A binder for this CBM6 domain-containing protein from Halobacteria faces a mixed chemical problem. The site offers strand backbone that needs hydrogen-bond partners, aromatic rings that need covering, and charged groups that are costly to take out of water. Nothing here was assayed; every structure and every effect on binding is a model's prediction.

The target sequence: MSHRANYATLYLGVQLAPERRVLDLDWATNVGDTTDVYEFEVPTDDAQDAYVGLQAFDVGEYGHEIEVNGEPLSGFDIPPNDGWQYWVDTLTDVTLREGTNTLRIRRDPDSRDAFAVGTVTVHWKEPDGSI

The starting 94-residue minibinder: HERRLRMQFTIDEDGNITAEIEEGIGEYSLDDIKLIELTGAVNLAAMKYAKDLEKAAELAQKYIDEHTDDEDILEFVEEYSDDILEYFEEEFNQ

Computed backbone of the complex, before any changes:
């Protein structure tokens, strides 16, 4: 086994809503339809088996998107859930690159859904002992 | 990279954390699935104590790092929900 698991943690801590909303999470600033761009470091150009996990609260509708390195993840969709969930999905159509990678979450602008995102983690396997 | 894994971790009224596999489990090794389950359960449990998001995330990472090689905790997440929740309760109520 020449690969090991690694990960990066992004502290979003926001809510996404079409207008001022009453998601009662005082730590979650409402950012509207789109989060800031978050950066994370990947120490290899040979990252494999990548997946993302996110803490999501009160997702009411399908249709929200995640962008990695500026590209929407094809087929990504956070399932609806009352309350907290942690949703895991693979980065099938996105390649992590050595150095700075980016992540951004978008609310479906055609939806009236409001939801919150806590921490997002990005996971991959990397060559062991090489870096 | 045709492998697709989708998992939803949720928590019920009694504090039981469950994981549902939506797609792709057979594409991953048992060790990979166990690590994903540990990660998902701990990160979900952390949100119950999200008065301080950064502290919750730090405690989550500490728990994961300390239990990555623990064969008992790398079983099914439903069997370890109480242990994970007790960890956060103790750490957050100091």
């Amino acid at each position: 086994m020449s690969h090991r698991a690694n990960y990066a943690t992004l502290y979003l801590g926001v809510q996404l809503a079409p207008e001022r909303r009453v998601l009662d999470l005082d730590w979650a600033t409402n950012v509207g339809d789109t989060t800031d761009v978050y950066e994370f470091e990947v120490p290899t150009d040979d990252a494999q088996d990548a997946y993302v996990g996110l803490q999501a609260f009160d997702v009411g509708e399908y249709g929200h998107e995640i962008e990695v390195n500026g590209e929407p993840l094809s087929g990504f969709d956070i399932p609806p859930n009352d309350g907290w969930q942690y949703w895991v999905d693979t980065l099938t159509d996105v390649t992590l690159r050595e150095g700075t990678n980016t992540l951004r979450i978008r609310r479906d602008p055609d939806s009236r859904d409001a939801f919150a995102v806590g921490t997002v983690t990005v996971h991959w396997k990397e060559p062991d002992g090489s870096i | 990279h045709e492998r697709r894994l989708r998992m939803q971790f949720t928590i019920d009224e009694d504090g039981n954390i469950t994981a549902e596999i939506e797609e792709g489990i057979g594409e991953y090794s048992l060790d990979d699935i166990k690590l994903i389950e540990l990660t998902g359960a701990v990160n979900l449990a952390a949100m119950k104590y999200a008065k301080d998001l950064e502290k919750a995330a730090e405690l989550a990472q500490k728990y994961i790092d300390e239990h990555t090689d623990d064969e008992d905790i790398l079983e099914f997440v439903e069997e370890y929900s109480d242990d994970i929740l007790e960890y956060f309760e103790e750490e957050f109520n100091q």

The binder pairs its first strand with the target's strand around Tyr86 and Val88, and lays two helices against the neighboring surface. Each variant is compared with the template, the best design so far. Target residues are always identified as such; all others are the binder's.

The first variant combines Arg4Thr and Tyr28Leu. Arg4, in a loop, forms a salt bridge with target Asp89 and hydrogen bonds to target Thr90 and the Ser74 backbone, while Tyr28 rests on target Thr90. Should we expect a gain in binding? No, the prediction is a loss. Thr4 only grazes target Thr90 and Thr92, and Leu28 hardly reaches target Asp49. Losing arginine's charge and reach is a plausible cause, though either edit could contribute.

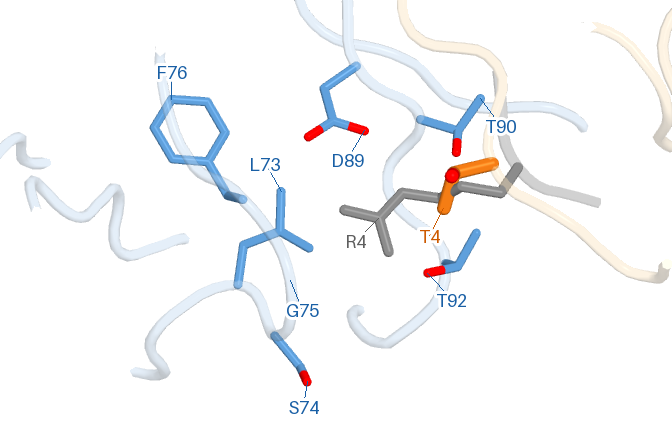
Arg4Thr near target Ser74, Asp89 and Thr90, with the old side chain in gray, the new one in orange and target residues in blue. The close-ups each come from a single predicted structure, whose polar contacts are dashed; some don't hold up in repeat predictions, and the text doesn't count them.

Next come Ala46Pro and Leu53Tyr. Ala46, in the first helix, skims target Gln55; Leu53, in the second, sits against target Gly118. Would this variant be preferred over the template? No, the template is predicted to bind better. Tyr53 spreads over target Gly13, Trp27, Gly118 and Thr119 and hydrogen-bonds to the last, while Pro46 makes no lasting contact. Proline may disturb the helix, or the ring may crowd its neighbors.

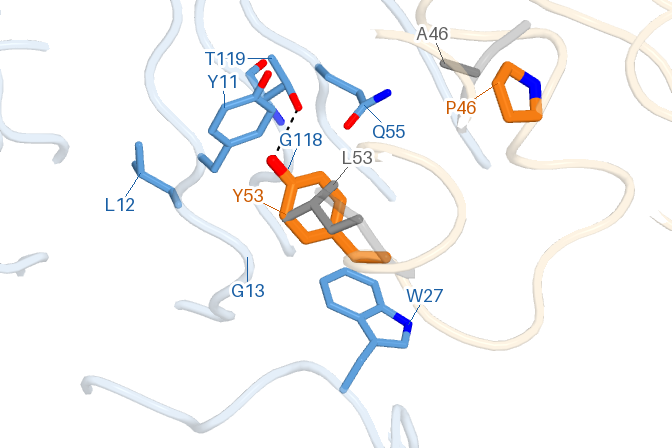
Leu53Tyr and Ala46Pro near target Trp27, Gln55, Gly118 and Thr119.

Tyr87, in the fourth helix, has no lasting contact with the target. True or false: Tyr87Met makes a weaker binder. True, by the prediction. Met87 also stays clear, but Ala50 leaves target Trp27 and Asp65 loses its hydrogen bond to target Tyr7. Any effect is probably indirect, through the binder's own packing.

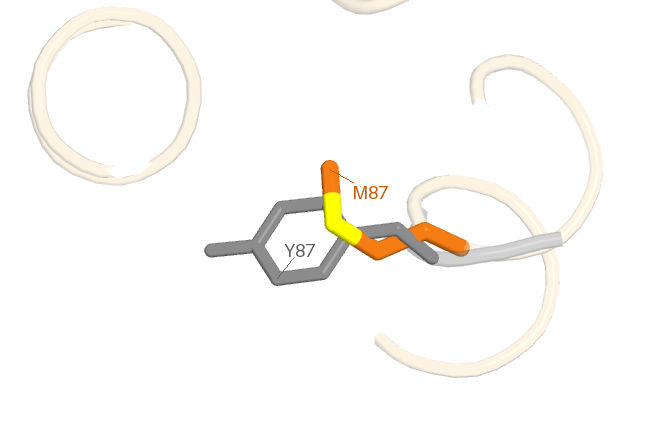
Tyr87Met, with no target residue close enough to draw.

Thr39Ile and Gln61Asp alter helix residues that lie against target His123 and Tyr7, respectively. Does the variant lose affinity? Yes, predicted affinity falls. Ile39 adds contact with target Tyr86, and Asp61 hydrogen-bonds to target Tyr7 as Asp65 lets go of it. One bond thus replaces another, and the contacts leave the loss unexplained.

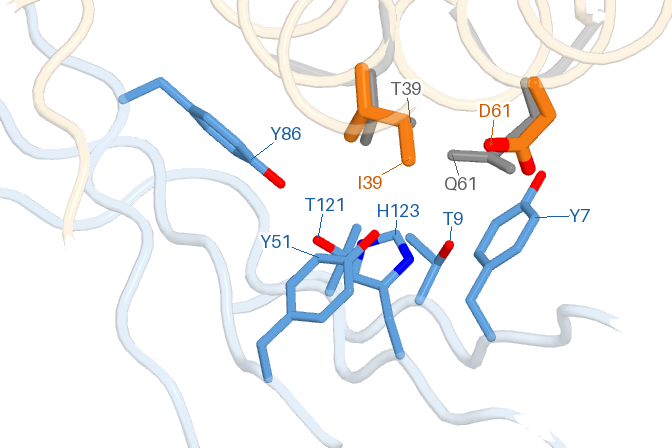
Thr39Ile and Gln61Asp near target Tyr7, Tyr86 and His123.

Phe9, on the pairing strand, makes a backbone hydrogen bond with target Tyr86 and lays its ring against target Tyr86 and Val88. True or false: the Phe9Leu variant binds less tightly than the template. False; it is predicted to bind more tightly, and becomes the template. Leu9 keeps both interactions with target Tyr86 but no longer reaches target Val88. Asn43 gains side-chain contact with target Gln55, and Tyr28 a hydrogen bond to target Thr90. A smaller hydrophobic side chain may let the neighboring helix settle more comfortably.

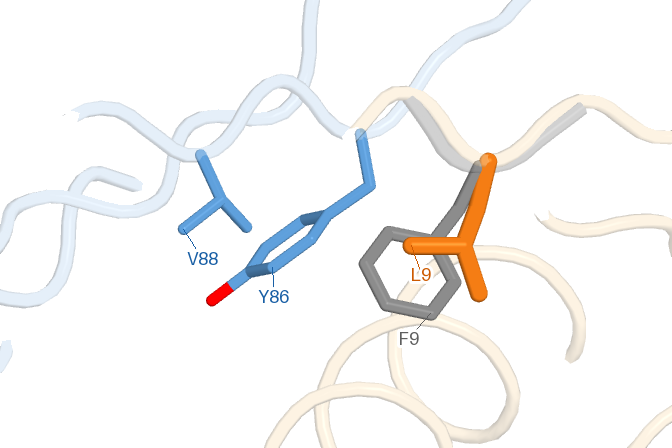
Phe9Leu beside target Tyr86 and Val88.

Phe88 lies in the fourth helix, without sustained target contact. Tell me if Phe88Tyr compromises binding. Yes, in the model it does. Tyr88 makes no lasting contact either, so the interface offers no explanation. The added hydroxyl may fit poorly within the binder.

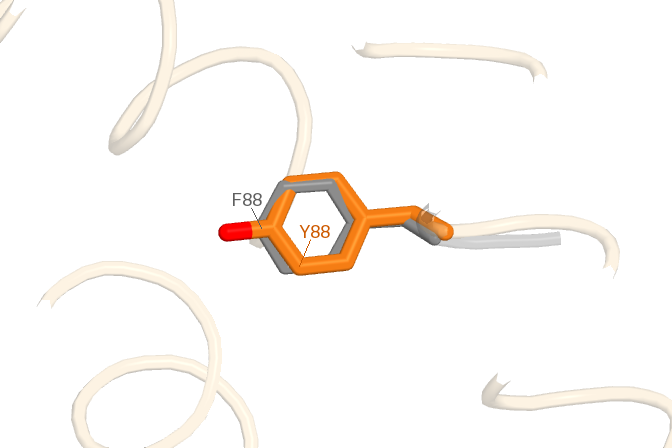
Phe88Tyr, with no target residue near enough to show.

Now take Leu5Ala with Glu22Lys. Leu5 holds target Thr90 through backbone hydrogen bonds, and Glu22, on the second strand, leans on target Trp87. Is a gain in binding expected? No, computed binding declines. Both replacements keep those contacts, but Gln8 stops pressing against target Pro79 and Gln85. The smaller side chain or the reversed charge might shift the strands; the pair cannot tell us which.

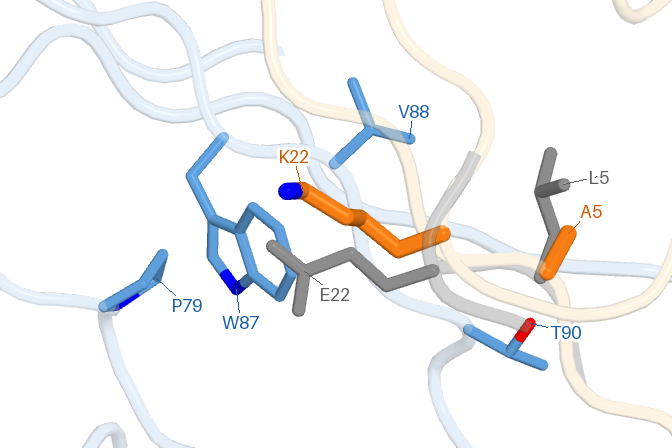
Leu5Ala and Glu22Lys near target Pro79, Trp87 and Thr90.

Arg4Thr now appears alone. In this template, Arg4 bridges to target Asp89, hydrogen-bonds to the target's Ser74 backbone and lies against target Gly75 and Thr92. Would the variant be the better choice for engaging the target? No, the template is predicted to bind far better. Thr4 keeps only a glancing touch on target Thr90. A short, neutral side chain apparently cannot replace a guanidinium group that reaches both a carboxylate and a backbone carbonyl.

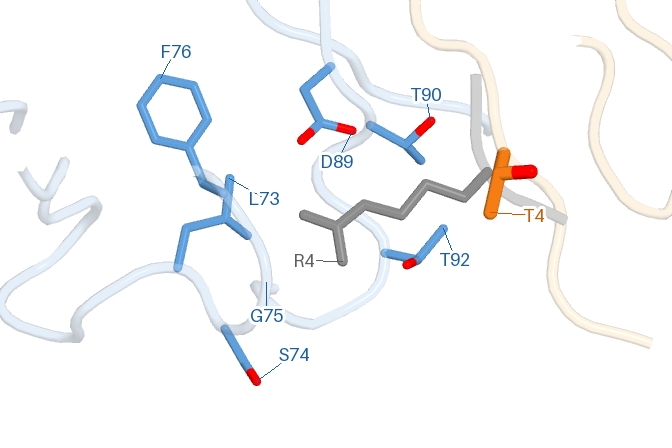
Arg4Thr near target Ser74, Gly75, Asp89 and Thr92.

Leu9 meets target Tyr86 with both backbone and side chain. True or false: Leu9Ile weakens the binder. False; predicted binding barely shifts, and leucine stays. Ile9 preserves both interactions, suggesting that this spot accepts either shape of a medium-sized aliphatic side chain.

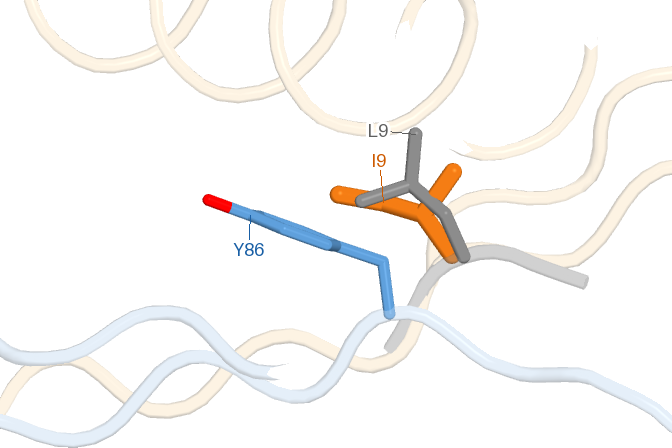
Leu9Ile beside target Tyr86.

Arg4Ile changes the residue that links target Asp89 to the target loop at Ser74 and Gly75. Does this variant lose affinity? Yes, modelled affinity drops. Ile4 merely brushes target Thr90, with neither salt bridge nor hydrogen bond. Hydrophobic bulk, like threonine's hydroxyl, seems a poor substitute for a long, positive donor.

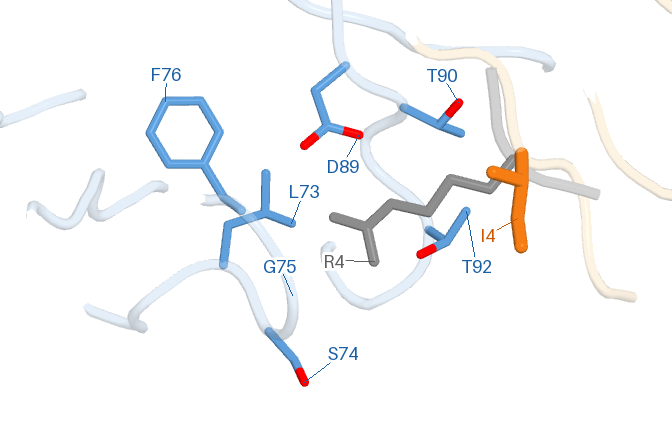
Arg4Ile near target Ser74, Gly75, Asp89 and Thr90.

Met7, in the pairing strand, hydrogen-bonds backbone to backbone with target Val88 and also rests against it. True or false: the Met7Val variant binds less tightly. True, the prediction is looser binding. Val7 retains both contacts, though Glu22 leaves target Trp87 and Tyr28 loses its bond to target Thr90. Valine generally suits strands, but it may fill this space less well than flexible methionine.

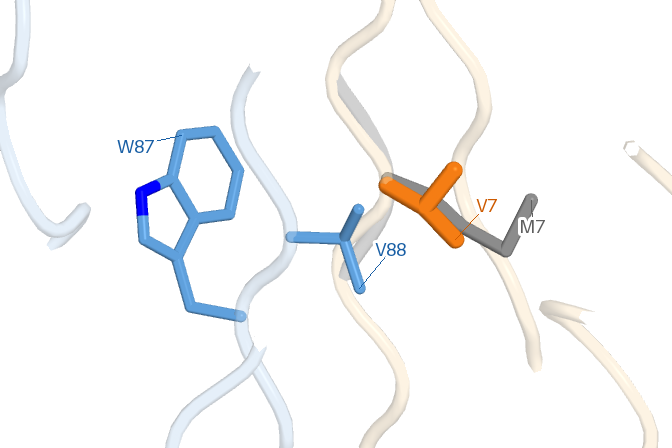
Met7Val beside target Trp87 and Val88.

Asp32Asn and Leu44Gly both fall in the first helix. Asp32 forms a salt bridge with target Lys125, and Leu44 covers target Trp84, Gln85 and Tyr86. Tell me whether the pair compromises binding. Yes, and the predicted loss is large. Asn32 touches target Tyr51 and Lys125 and hydrogen-bonds to the target's Asp49 backbone, but the charge pair is gone. Gly44 scarcely meets target Gln55. Glycine uncovers an aromatic patch and can loosen a helix, so both edits are credible causes.

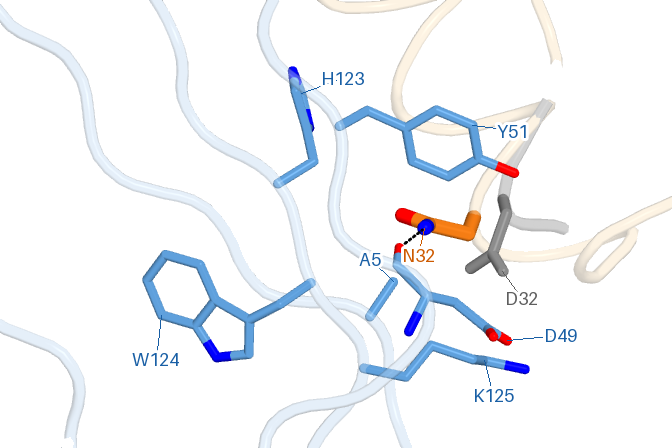
Asp32Asn near target Asp49, Tyr51 and Lys125, with the old binder laid onto the new pose.

Glu54Phe and Ala57Gln change two residues of the second helix that sit against target Tyr11. Should this count as a gain-of-binding variant? No, predicted binding falls sharply. Phe54 finds no stable contact, while Gln57 stays on target Tyr11 and adds a hydrogen bond to target Thr119. Farther away, Leu9 stops touching the target's Tyr86 ring. Extra bulk at either position may push the helices out of place.

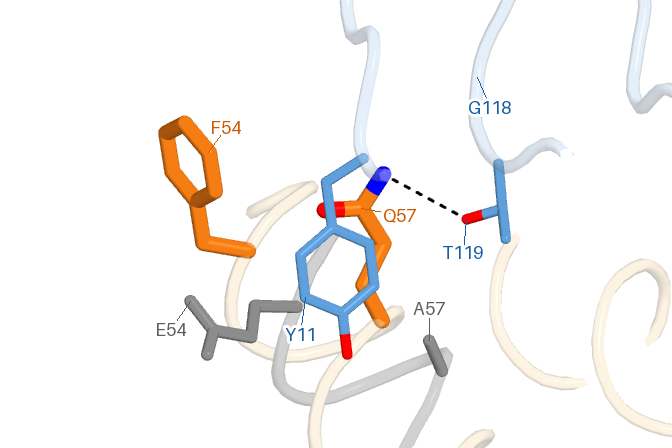
Glu54Phe and Ala57Gln near target Tyr11, Gly118 and Thr119.

Ile11, on the first strand, only just reaches target Trp84. Would Ile11Ser be preferred over the template? No; neither is predicted to bind better, and isoleucine stays. Ser11 loses that faint contact, while Lys51 gains a salt bridge to target Asp26. The original touch probably contributes little.

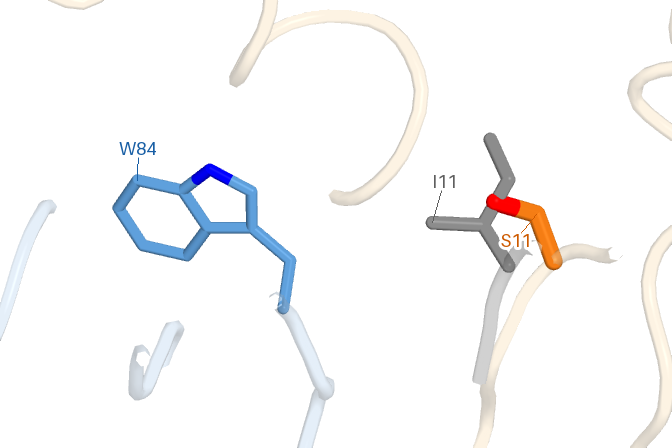
Ile11Ser beside target Trp84.

Consider Glu2Arg with Gly40Ser. Glu2, near the chain's start, has no regular target partner, and Gly40, in the first helix, grazes target Tyr86. True or false: these edits make a weaker binder. False, the model predicts a stronger one, and both enter the template. Ser40 now lies against target Tyr86, whose ring Leu9 leaves, and Arg2 lightly touches target Thr92. Serine may fill a small gap, and arginine may suit the acidic surroundings, but neither is tested alone.

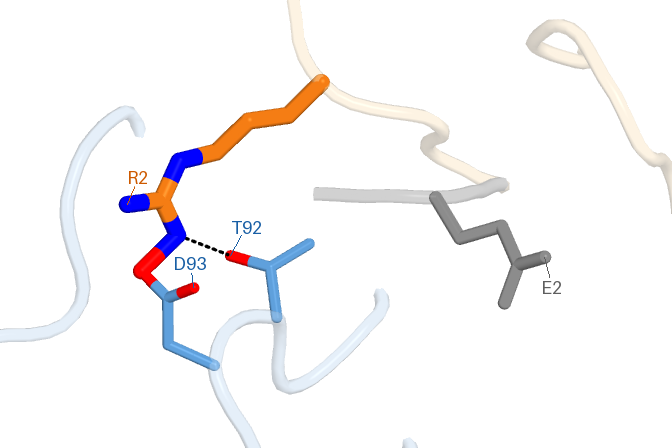
Glu2Arg near target Thr92 and Asp93, with the old binder laid onto the new pose.

Ile25Glu and Phe76Tyr alter two loop residues that keep no contact with the target. Does the variant lose affinity? No, it gains predicted affinity and becomes the template. Neither new residue engages the target, although Tyr28 now rests on target Tyr51. More polar side chains might favor a useful loop shape, but the contacts do not establish a reason or which edit matters.

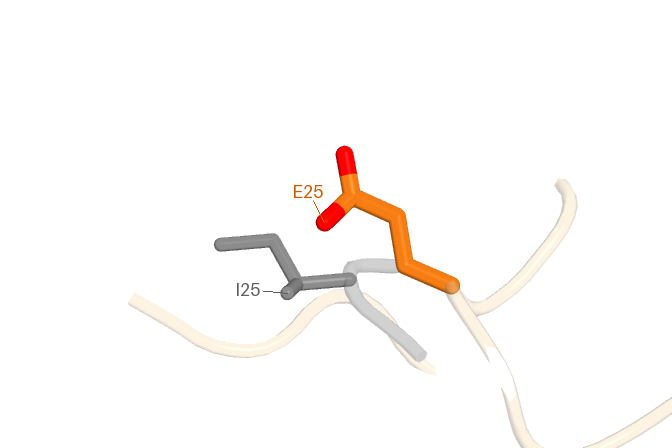
Ile25Glu, with no target residue close enough to draw.

In this template, Leu53 nestles against target Trp27 and Gly118. True or false: the Leu53Met variant binds less tightly. True, and by a wide computed margin. Met53 keeps target Trp27 but trades target Gly118 for Tyr11, and distant Arg4 loses its hold on target Ser74 and Gly75. Together with the earlier tyrosine variant, this suggests that compact leucine seats the helix better than longer side chains do.

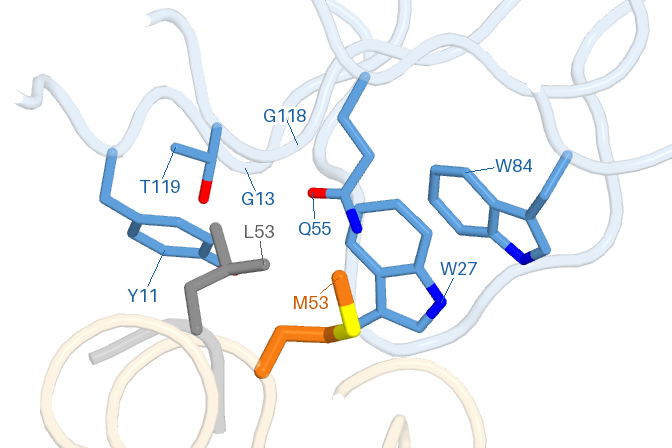
Leu53Met near target Tyr11, Trp27 and Gly118.

Asn16, on the second strand, has no consistent target contact. Tell me if Asn16Lys compromises binding. Yes, predicted binding suffers. Lys16 is likewise unengaged, yet Leu5 loses one backbone hydrogen bond to target Thr90. How that change arises is unclear from the contacts.

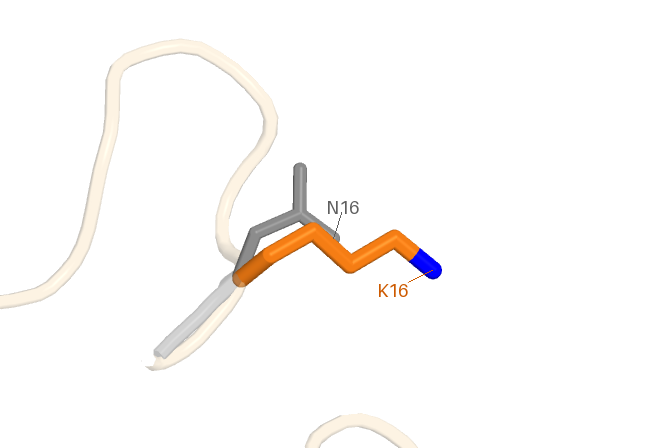
Asn16Lys, with no target residue within drawing range.

Met7Ile changes the residue that pairs with and leans on target Val88. Should we expect it to gain binding? No, the model predicts a large loss. Ile7 keeps both contacts, while Glu54 leaves target Tyr11. Isoleucine and valine both branch next to the backbone, so that shape may be the trouble, though the contacts alone do not show it.

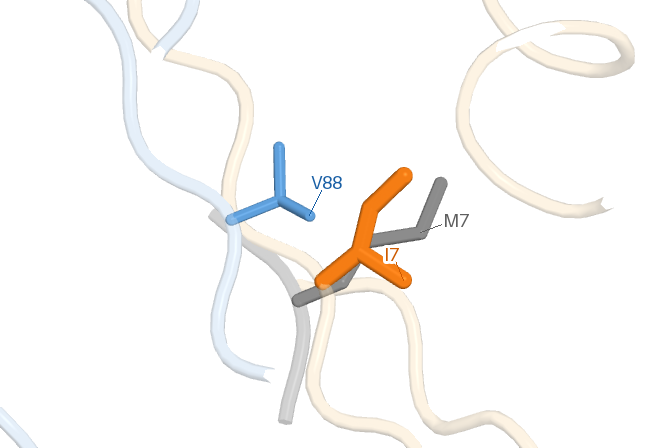
Met7Ile beside target Val88.

The best design carries Glu2Arg, Phe9Leu, Ile25Glu, Gly40Ser and Phe76Tyr. It is predicted to bind far better than the start, with a confidently modelled interface.

Its sequence: HRRRLRMQLTIDEDGNITAEIEEGEGEYSLDDIKLIELTSAVNLAAMKYAKDLEKAAELAQKYIDEHTDDEDILEYVEEYSDDILEYFEEEFNQ

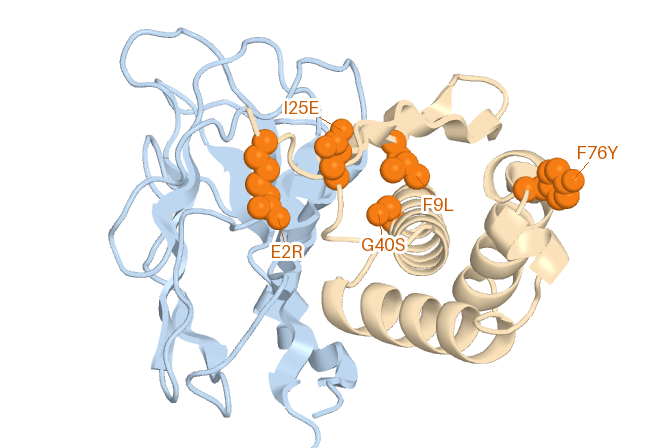
The final complex, with the target in pale blue, the binder in pale orange and side chains that differ from the start as orange spheres.

The predictions favor a binder whose backbone at positions 5, 7 and 9 pairs with target Thr90, Val88 and Tyr86, with Arg4 and Arg6 reaching target Asp89 and the nearby loop backbone. Position 4 favors arginine over threonine or isoleucine, position 7 favors unbranched methionine, and position 9 a medium aliphatic side chain over phenylalanine. Position 53 favors leucine against target Trp27 and Gly118. Evidence from paired edits, which is less certain, supports an acid at 32 for target Lys125, serine at 40 against target Tyr86, leucine at 44 over target Trp84, and keeping Glu54 and small Ala57 on target Tyr11.

The models argue against removing the charge and reach at 4, branching close to the backbone at 7, and lengthening the side chain at 53; proline or glycine newly placed in the first helix is also suspect. Extra contacts do not reliably improve predicted binding to this target, and even residues away from the interface deserve care.